Q: A methionine sits beside an acidic turn on this target, the REM-1 domain of a protein kinase C-like protein from Cochliobolus heterostrophus. The binder is an antibody Fv.

Target: KYDTPHLGPRIQLMLTQLEFKLSVEKQYKDGIEKMVRLYQMEGDRKSKQDAEAKRIESNQKIQLLKHSLKRYEDLHVD

Starting design: VH: QVQLVQSGAEVKKPGASVKVSCKASGYTSTDYAINWMRQAPGQGLEWMGWINLRRGLTTYADKFQGRVTFTLDTSISTAYMELSRLRSDDTAVYYCARRVRLSSGGYIFAIWGQGTLVTVSS VL: DVVMTQSPLSLPVTLGQPASISCRSSQSLYNLVFGNLLHWYLQKPGQSPQLLIYEASNRFSGVPDRFSGSGSGTDFTLKISRVEAEDVGVYYCMQDLHFPPTFGQGTKLEIK

A model of the two together, with the target as the first chain:
């Protein structure tokens, strides 16, 4: 494909959006990890199991966001 | 309704140990932690650590590691805090407390024992 | 450990007048799942602490509506719209997000 002068700004916008989403998901994961520890300490097994499932889901989402970020970073400049 | 009832006041000499009891009463529950705090005269509250009543897992604040031991007797729903090698600056009111579950899924310290005054003097 | 700093440490107030107590933490107390894990307690003379406000702004059961809490992150405020004689005691803020839990040094409220 030929170079287009607007491609750089679109890649930069996508990088910004992915970085934001990753930051939010990391904060959410941190909150879930504190829930898991709290539920374990209080002996709340049902809530702990539910929170652990959410932790696994959040980790998977973080890995997908990191992969997407890497791909767009590799497109930026050159 | 859950209540925490502590043992009575104690007077000890430096170098001795003290053991404070904290009995949970009300409806039956073994799936929570008992936290221990203390308050020296005219001072604020200081967290000492906790013990989980079901598993007996303990965590001690660094300041008290090696001097404090938490134990429990599940048959009578009673937790114990033993502080050894007492010093005059261990004079304080010692409290047990527990969290209650909020509908949001969080926990907050809402149930406190009445406190146990421990006086350490020569 | 998270340092909780209260001001003022001593608060003489005229009956019926408002009172305000500030609490600042050395780290953010905001958690995306639970909100701000900052709690306020009152210890009346000769009594154990009693919970007033949980998660920065929620009144605990039985607490009069003249008590309110606000703030987020590192700066929090407890307000009493009209101080009554029964409000005498020491007020503590406490954080329960970062291990270990830590308390402010207390604000002694007295009627002048």
């Amino acid at each position: 494909k030929y170079d287009t002068p607007h491609l750089g700004p679109r890649i930069q916008l996508m990088l910004t959006q992915l970085e934001f989403k990753l930051s939010v998901e990391k904060q959410y994961k941190d909150g879930i990890e504190k829930m898991v520890r709290l539920y374990q300490m209080e002996g709340d097994r049902k809530s702990k199991q539910d929170a652990e499932a959410k932790r696994i889901e959040s980790n998977q989402k973080i890995q997908l966001l990191k992969h997407s970020l890497k791909r767009y970073e590799d497109l930026h400049v050159d | 309704q859950v209540q925490l009832v502590q043992s009575g006041a104690e007077v000890k000499k430096p170098g001795a140990s003290v053991k404070v009891s904290c009995k949970a009463s009300g409806y039956t529950s073994t799936d929570y932690a008992i936290n221990w705090m203390r308050q020296a005269p005219g001072q604020g509250l200081e967290w000492m650590g906790w013990i989980n009543l079901r598993r007996g897992l303990t965590t001690y604040a660094d300041k008290f590691q090696g001097r404090v031991t938490f134990t429990l007797d599940t048959s009578i729903s009673t937790a114990y805090m033993e502080l050894s090698r007492l010093r005059s600056d261990d004079t304080a009111v010692y409290y047990c407390a527990r969290r209650v579950r909020l509908s949001s899924g969080g926990y907050i310290f809402a149930i406190w024992g009445q406190g146990t005054l421990v006086t350490v003097s020569s | 450990d998270v340092v909780m700093t209260q001001s003022p440490l001593s608060l003489p107030v005229t009956l019926g007048q408002p009172a305000s107590i500030s609490c600042r933490s050395s780290q953010s107390l905001y958690n995306l799942v639970f909100g701000n894990l900052l709690h306020w307690y009152l210890q009346k003379p000769g009594q154990s602490p009693q919970l007033l406000i949980y998660e920065a702004s929620n009144r605990f059961s039985g607490v009069p509506d003249r008590f309110s809490g606000s703030g987020s992150g590192t700066d929090f405020t407890l307000k009493i719209s009209r101080v009554e004689a029964e409000d005498v005691g020491v007020y503590y803020c406490m954080q329960d997000l970062h291990f270990p839990p830590t308390f402010g040094q207390g604000t002694k409220l007295e009627i002048k």

How do they meet?

A: The heavy chain (HC) covers that methionine, Met41, and nearby Glu42 and Asp44. The light chain (LC) lies along the target helix from Gln27 to Met35. Binder residues always carry HC or LC, and numbering runs sequentially along each chain. Every structure and binding outcome here is computed, not measured.

Q: The first candidate changes HC aspartate 31 to isoleucine, HC arginine 54 to lysine and LC leucine 32 to glycine. The originals lie against Gly43, near Arg45, and against Gln27 and Tyr28, respectively. What is the verdict?

A: Unfavourable; predicted binding drops, and the starting design remains the current lead. No reliable pose emerges. Glycine may sacrifice helix packing, but the three effects cannot be separated.

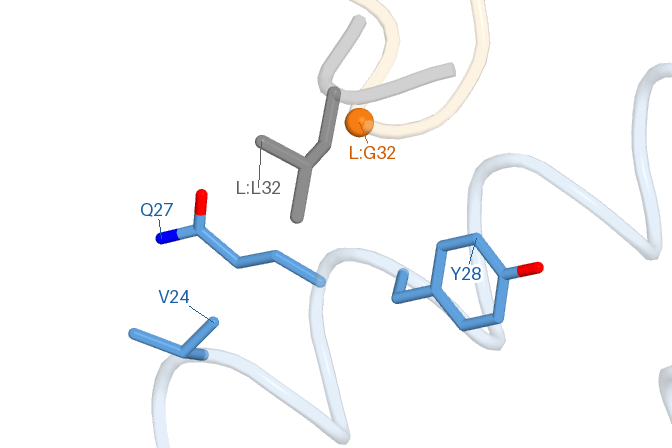
LC leucine 32 to glycine near Val24, Gln27 and Tyr28, with the old side chain gray, the new orange and target residues blue. These views use one predicted model apiece and draw its polar contacts as dashes; some don't hold up in repeat predictions, and the text doesn't count them.

Q: HC Arg101 forms a salt bridge with Asp44 and a hydrogen bond with Ser47. Would changing HC arginine 101 to tyrosine beat the current lead?

A: Probably not; it is predicted to fall short, with an uncertain pose. Lost charge or aromatic bulk could be responsible.

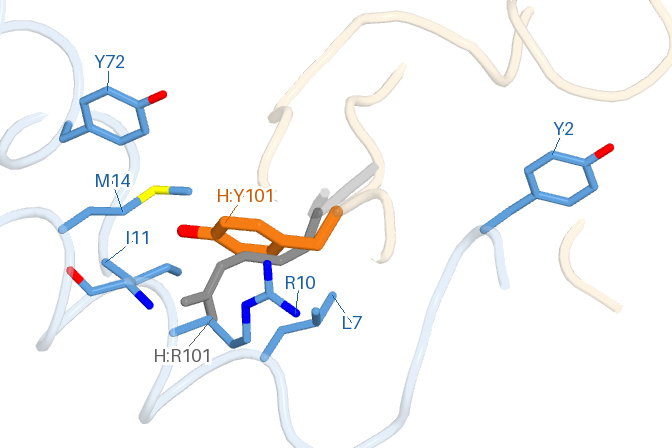
HC arginine 101 to tyrosine, with the old binder overlaid on the new pose, near target Tyr2, Arg10 and Met14.

Q: HC Trp50 rests against Met41. Would HC tryptophan 50 to isoleucine be a step backward?

A: No, a predicted step forward, and it becomes the current lead. Isoleucine still touches Met41, while LC Phe99 reaches Arg37 and Met41, and HC Ala33 meets Glu42. HC Asp31 leaves Gly43, and HC Asn52 loses its bond to the Met41 backbone. A smaller hydrophobic residue may let the helix settle between the chains.

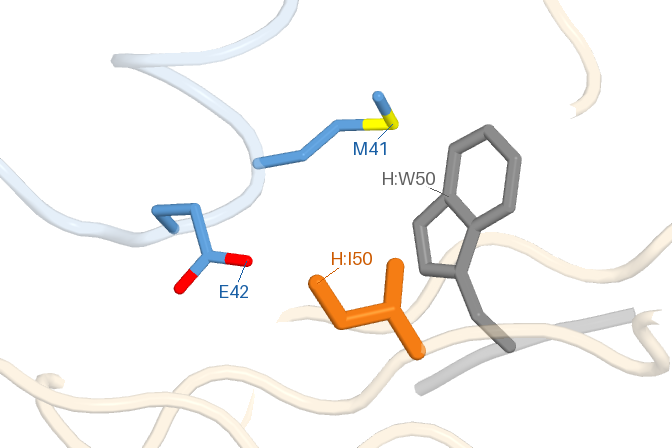
HC tryptophan 50 to isoleucine, with Met41 and Glu42.

Q: HC Arg54 sits near the likewise positive Arg45. How does HC arginine 54 to lysine rank?

A: Level with the current lead in predicted binding, so it is dropped. Lysine only grazes Arg45 and remains positive.

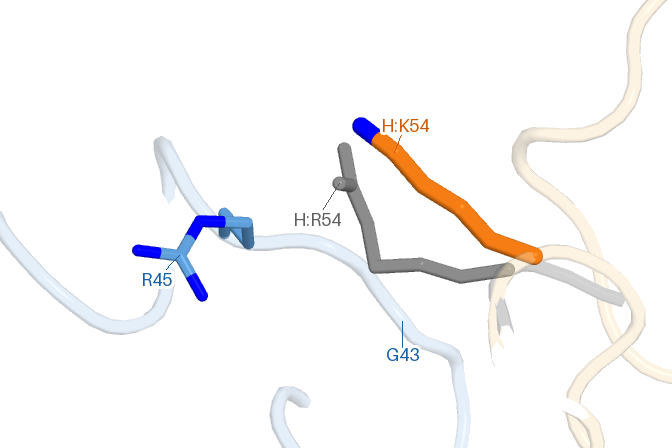
HC arginine 54 to lysine, with Gly43 and Arg45.

Q: LC His98 hardly reaches Lys34. What is the verdict on LC histidine 98 to glutamine?

A: Neutral; modelled binding is flat, and histidine stays. Glutamine hydrogen-bonds to Lys34, and HC Asn52 and HC Arg54 bond to the target backbone, without evident benefit.

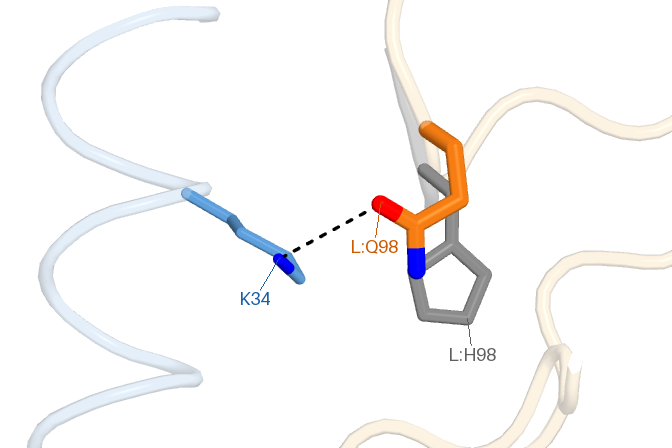
LC histidine 98 to glutamine, with Lys34.

Q: Would LC histidine 98 to aspartate, at that same glancing contact, beat the current lead?

A: Probably not; they are predicted to be even, so the lead stands. Aspartate forms a salt bridge with Lys34, perhaps offset by HC Asp31 approaching the negative Glu42.

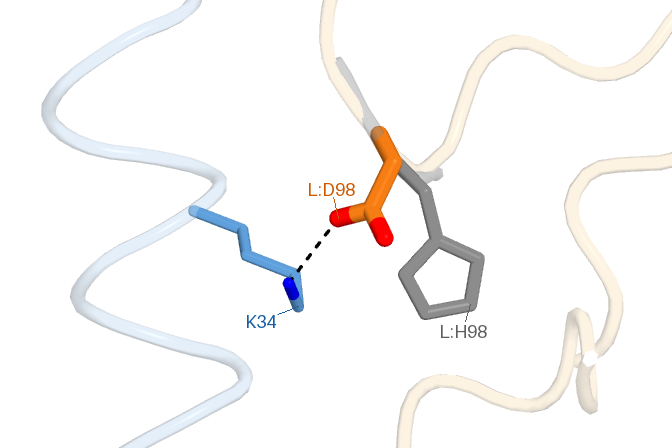
LC histidine 98 to aspartate, with Lys34.

Q: HC Arg101 still holds Asp44 and Ser47. Is HC arginine 101 to phenylalanine a step backward?

A: Yes, predicted binding worsens, and no dependable pose appears. As with tyrosine, an uncharged ring seems ill suited to this polar spot.

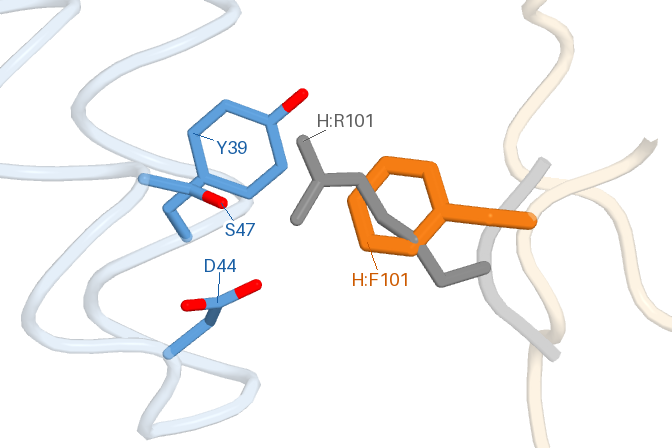
HC arginine 101 to phenylalanine, with Tyr39, Asp44 and Ser47.

Q: HC Asn52 lies against Gly43. Where does HC asparagine 52 to tyrosine rank?

A: Far below the current lead in the predictions. The pose is unresolved, but a ring probably lacks room so near the target backbone.

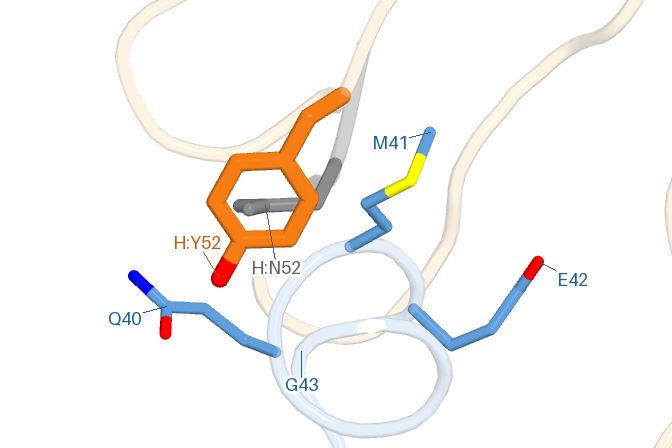
HC asparagine 52 to tyrosine, with Gln40 through Gly43.

Q: Next come HC asparagine 52 to valine, HC tyrosine 107 to serine and LC phenylalanine 99 to tryptophan. The asparagine touches Gly43; the tyrosine, Leu38, Tyr39, Glu42 and Asp44; the phenylalanine, Arg37 and Met41. Their joint verdict?

A: Unfavourable; computed binding falls. Valine keeps Gly43, and tryptophan meets Leu38, Met41 and Glu42, while HC Ile50 loses Met41. Serine retains only a hydrogen bond to Asp44. Lost packing may matter, though no change is isolated.

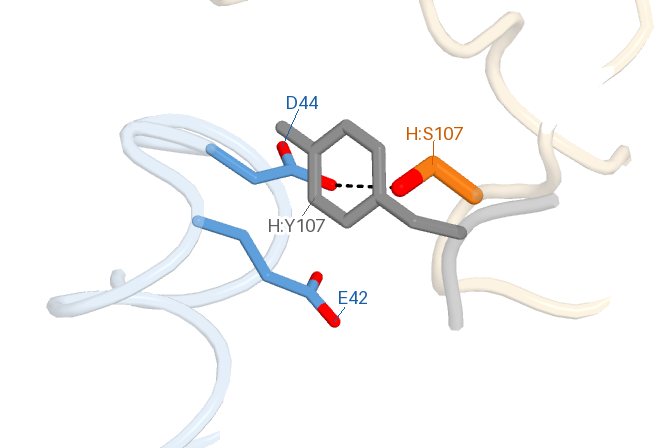
HC tyrosine 107 to serine, with the old binder overlaid on the new pose, near Glu42 and Asp44.

Q: HC Asp31 now has no lasting target contact. Would HC aspartate 31 to arginine beat the current lead?

A: Most likely, by a slight predicted margin, and it is carried forward. Arginine finds no stable partner either, so contacts do not explain the gain.

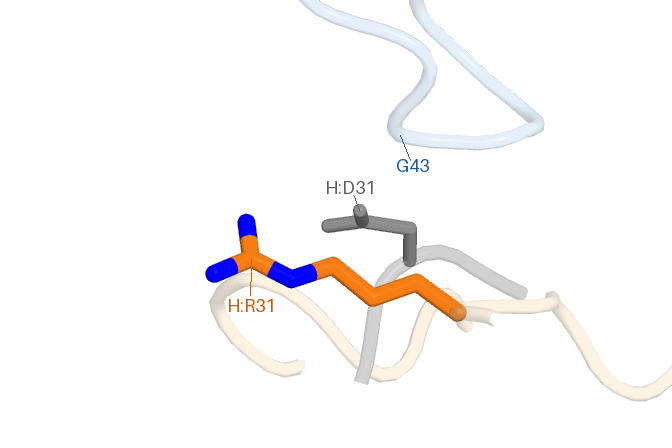
HC aspartate 31 to arginine, with Gly43.

Q: Another candidate combines HC arginine 54 to serine, HC arginine 101 to leucine and LC phenylalanine 99 to methionine. The originals contact Arg45, Asp44 with Ser47, and Arg37 with Met41, respectively. A step backward?

A: No, the prediction is more like standing still, and none is kept. Serine hydrogen-bonds to Arg45, methionine preserves the packing, and leucine loses both partners. Either relieving repulsion compensates, or the lost salt bridge is dispensable when no ring replaces it.

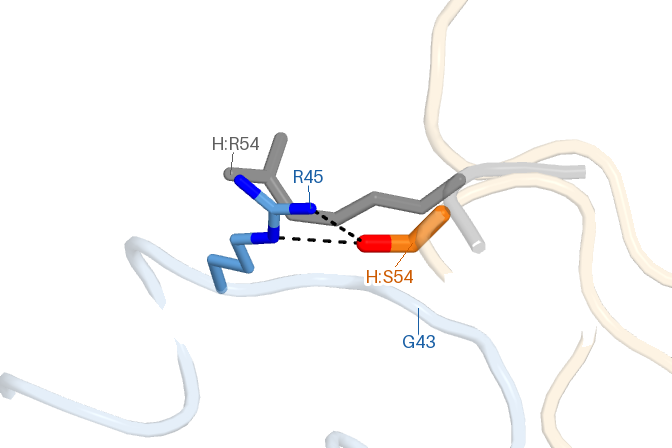
HC arginine 54 to serine, with Gly43 and Arg45.

Q: HC Ala33 touches Glu42. How does HC alanine 33 to tyrosine rank?

A: Far below the current lead in modelled binding, with no trustworthy pose. The space beside Glu42 is probably too tight for tyrosine.

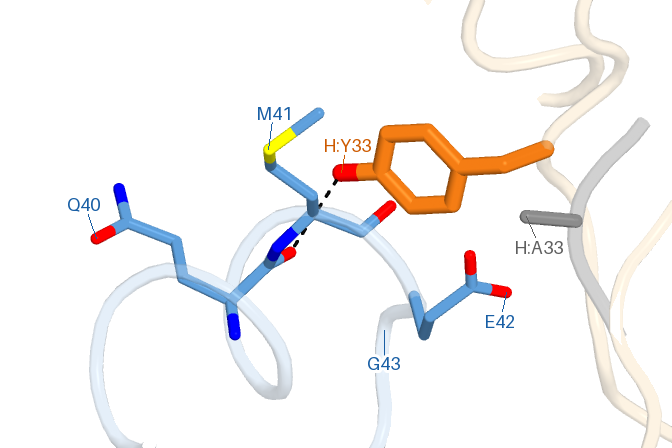
HC alanine 33 to tyrosine, with Gln40 through Gly43.

Q: Consider HC arginine 31 to aspartate, HC tyrosine 107 to arginine and LC leucine 32 to isoleucine together. The old arginine lacks a steady partner; the tyrosine touches Leu38, Tyr39, Glu42 and Asp44; the leucine, Val24, Gln27 and Tyr28. The verdict?

A: Slightly favourable; predicted binding edges up, making this the current lead. HC Arg107 forms salt bridges with Glu42 and Asp44, LC Ile32 loses only Val24, and the restored HC Asp31 sits near the like-charged Asp44. The bridges plausibly help, but cannot be credited separately.

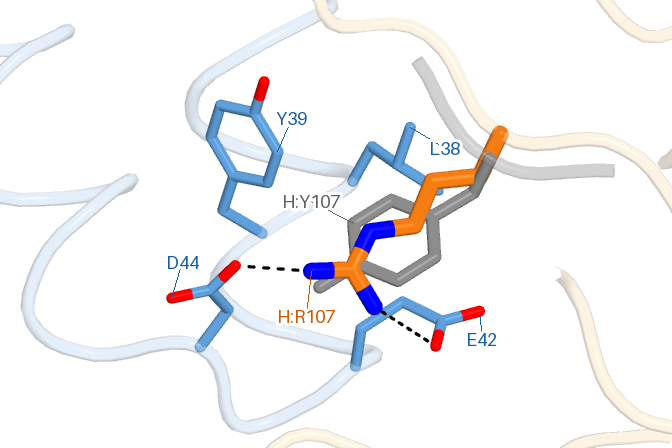
HC tyrosine 107 to arginine, with Leu38, Tyr39, Glu42 and Asp44.

Q: HC Arg54 now touches Arg45 and bonds to the Gly43 backbone. Would HC arginine 54 to serine alone beat the current lead?

A: Probably not; they come out even in the model, and arginine stays. Serine keeps the backbone bond, suggesting the long side chain adds little overall.

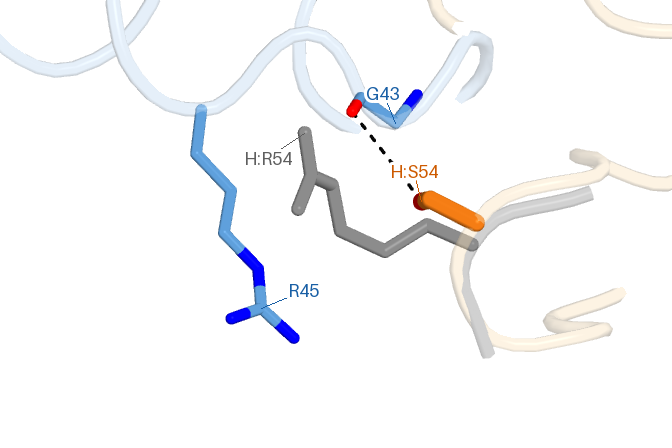
HC arginine 54 to serine, with Gly43 and Arg45.

Q: LC Phe34 rests on Gly31 and Met35. Would LC phenylalanine 34 to leucine set the binder back?

A: No, predicted binding improves, and this becomes the current lead. Leucine contacts target Lys34 and Met35, LC Asn31 bonds to the Gln27 backbone, HC Arg107 bonds to Ser47, and HC Asp31 leaves Asp44. The smaller side chain may seat the helix better.

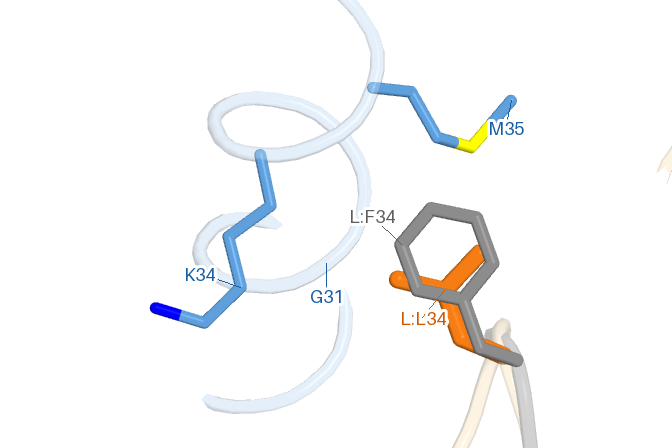
LC phenylalanine 34 to leucine, with target Gly31, Lys34 and Met35.

Q: LC Leu97 leans on Lys34. Where does LC leucine 97 to aspartate rank?

A: Level with the current lead by prediction, so it is set aside. Aspartate adds a salt bridge to Lys34, but LC Phe99 loses Arg37, so gains and losses may cancel.

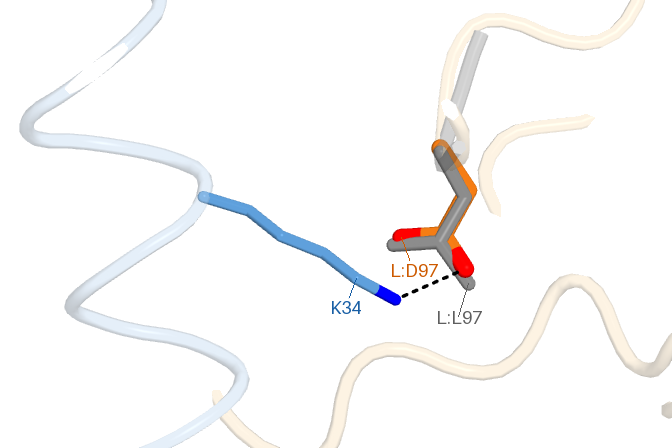
LC leucine 97 to aspartate, with Lys34.

Q: HC Arg54 lies against Gly43 and Arg45. What verdict does HC arginine 54 to asparagine get?

A: Neutral; expected binding is unchanged, as is the lead. Asparagine bonds to the Gly43 backbone, and the position appears tolerant of varied polar residues.

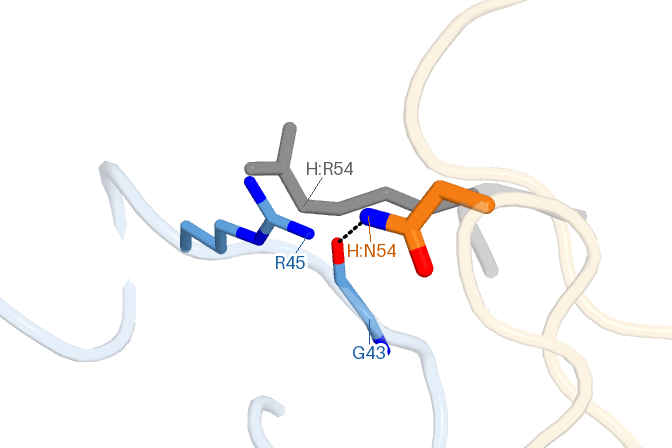
HC arginine 54 to asparagine, with Gly43 and Arg45.

Q: Which design comes out best overall?

A: The one carrying HC Ile50, HC Arg107, LC Ile32 and LC Leu34. Its predicted binding is far better than the starting design's, with moderate confidence in the interface.

Final design: VH: QVQLVQSGAEVKKPGASVKVSCKASGYTSTDYAINWMRQAPGQGLEWMGIINLRRGLTTYADKFQGRVTFTLDTSISTAYMELSRLRSDDTAVYYCARRVRLSSGGRIFAIWGQGTLVTVSS VL: DVVMTQSPLSLPVTLGQPASISCRSSQSLYNIVLGNLLHWYLQKPGQSPQLLIYEASNRFSGVPDRFSGSGSGTDFTLKISRVEAEDVGVYYCMQDLHFPPTFGQGTKLEIK

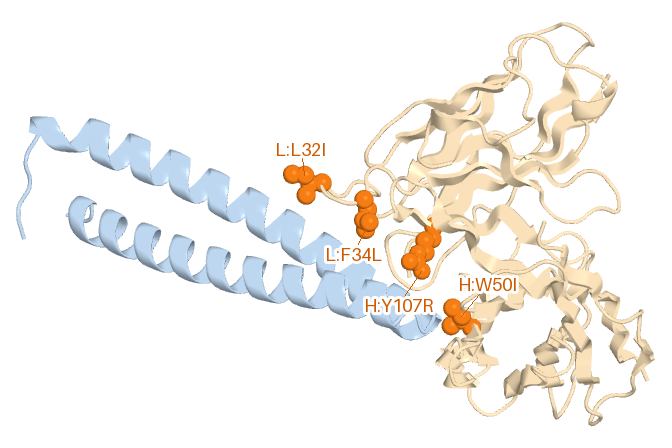
The final complex, with the target pale blue, the binder pale orange and side chains differing from the start as orange spheres.

Q: What does this target want from a binder?

A: The predictions favour medium-sized hydrophobic side chains against its methionines: HC Ile50 on Met41 and LC Leu34 on Met35 each improve on an aromatic residue as single changes. LC Ile32, LC Val33, LC Leu97 and LC Phe99 extend the packing along the helix. The favoured design also faces Glu42 and Asp44 with positive charge from HC Arg99, HC Arg101 and HC Arg107, though the first is never varied and the last never isolated.

The predictions show no gain from added salt bridges to Lys34 or polar replacements for HC Arg54. They favour keeping HC Ala33 and HC Asn52 small where the target turns, and avoiding aromatic rings there and in place of HC Arg101.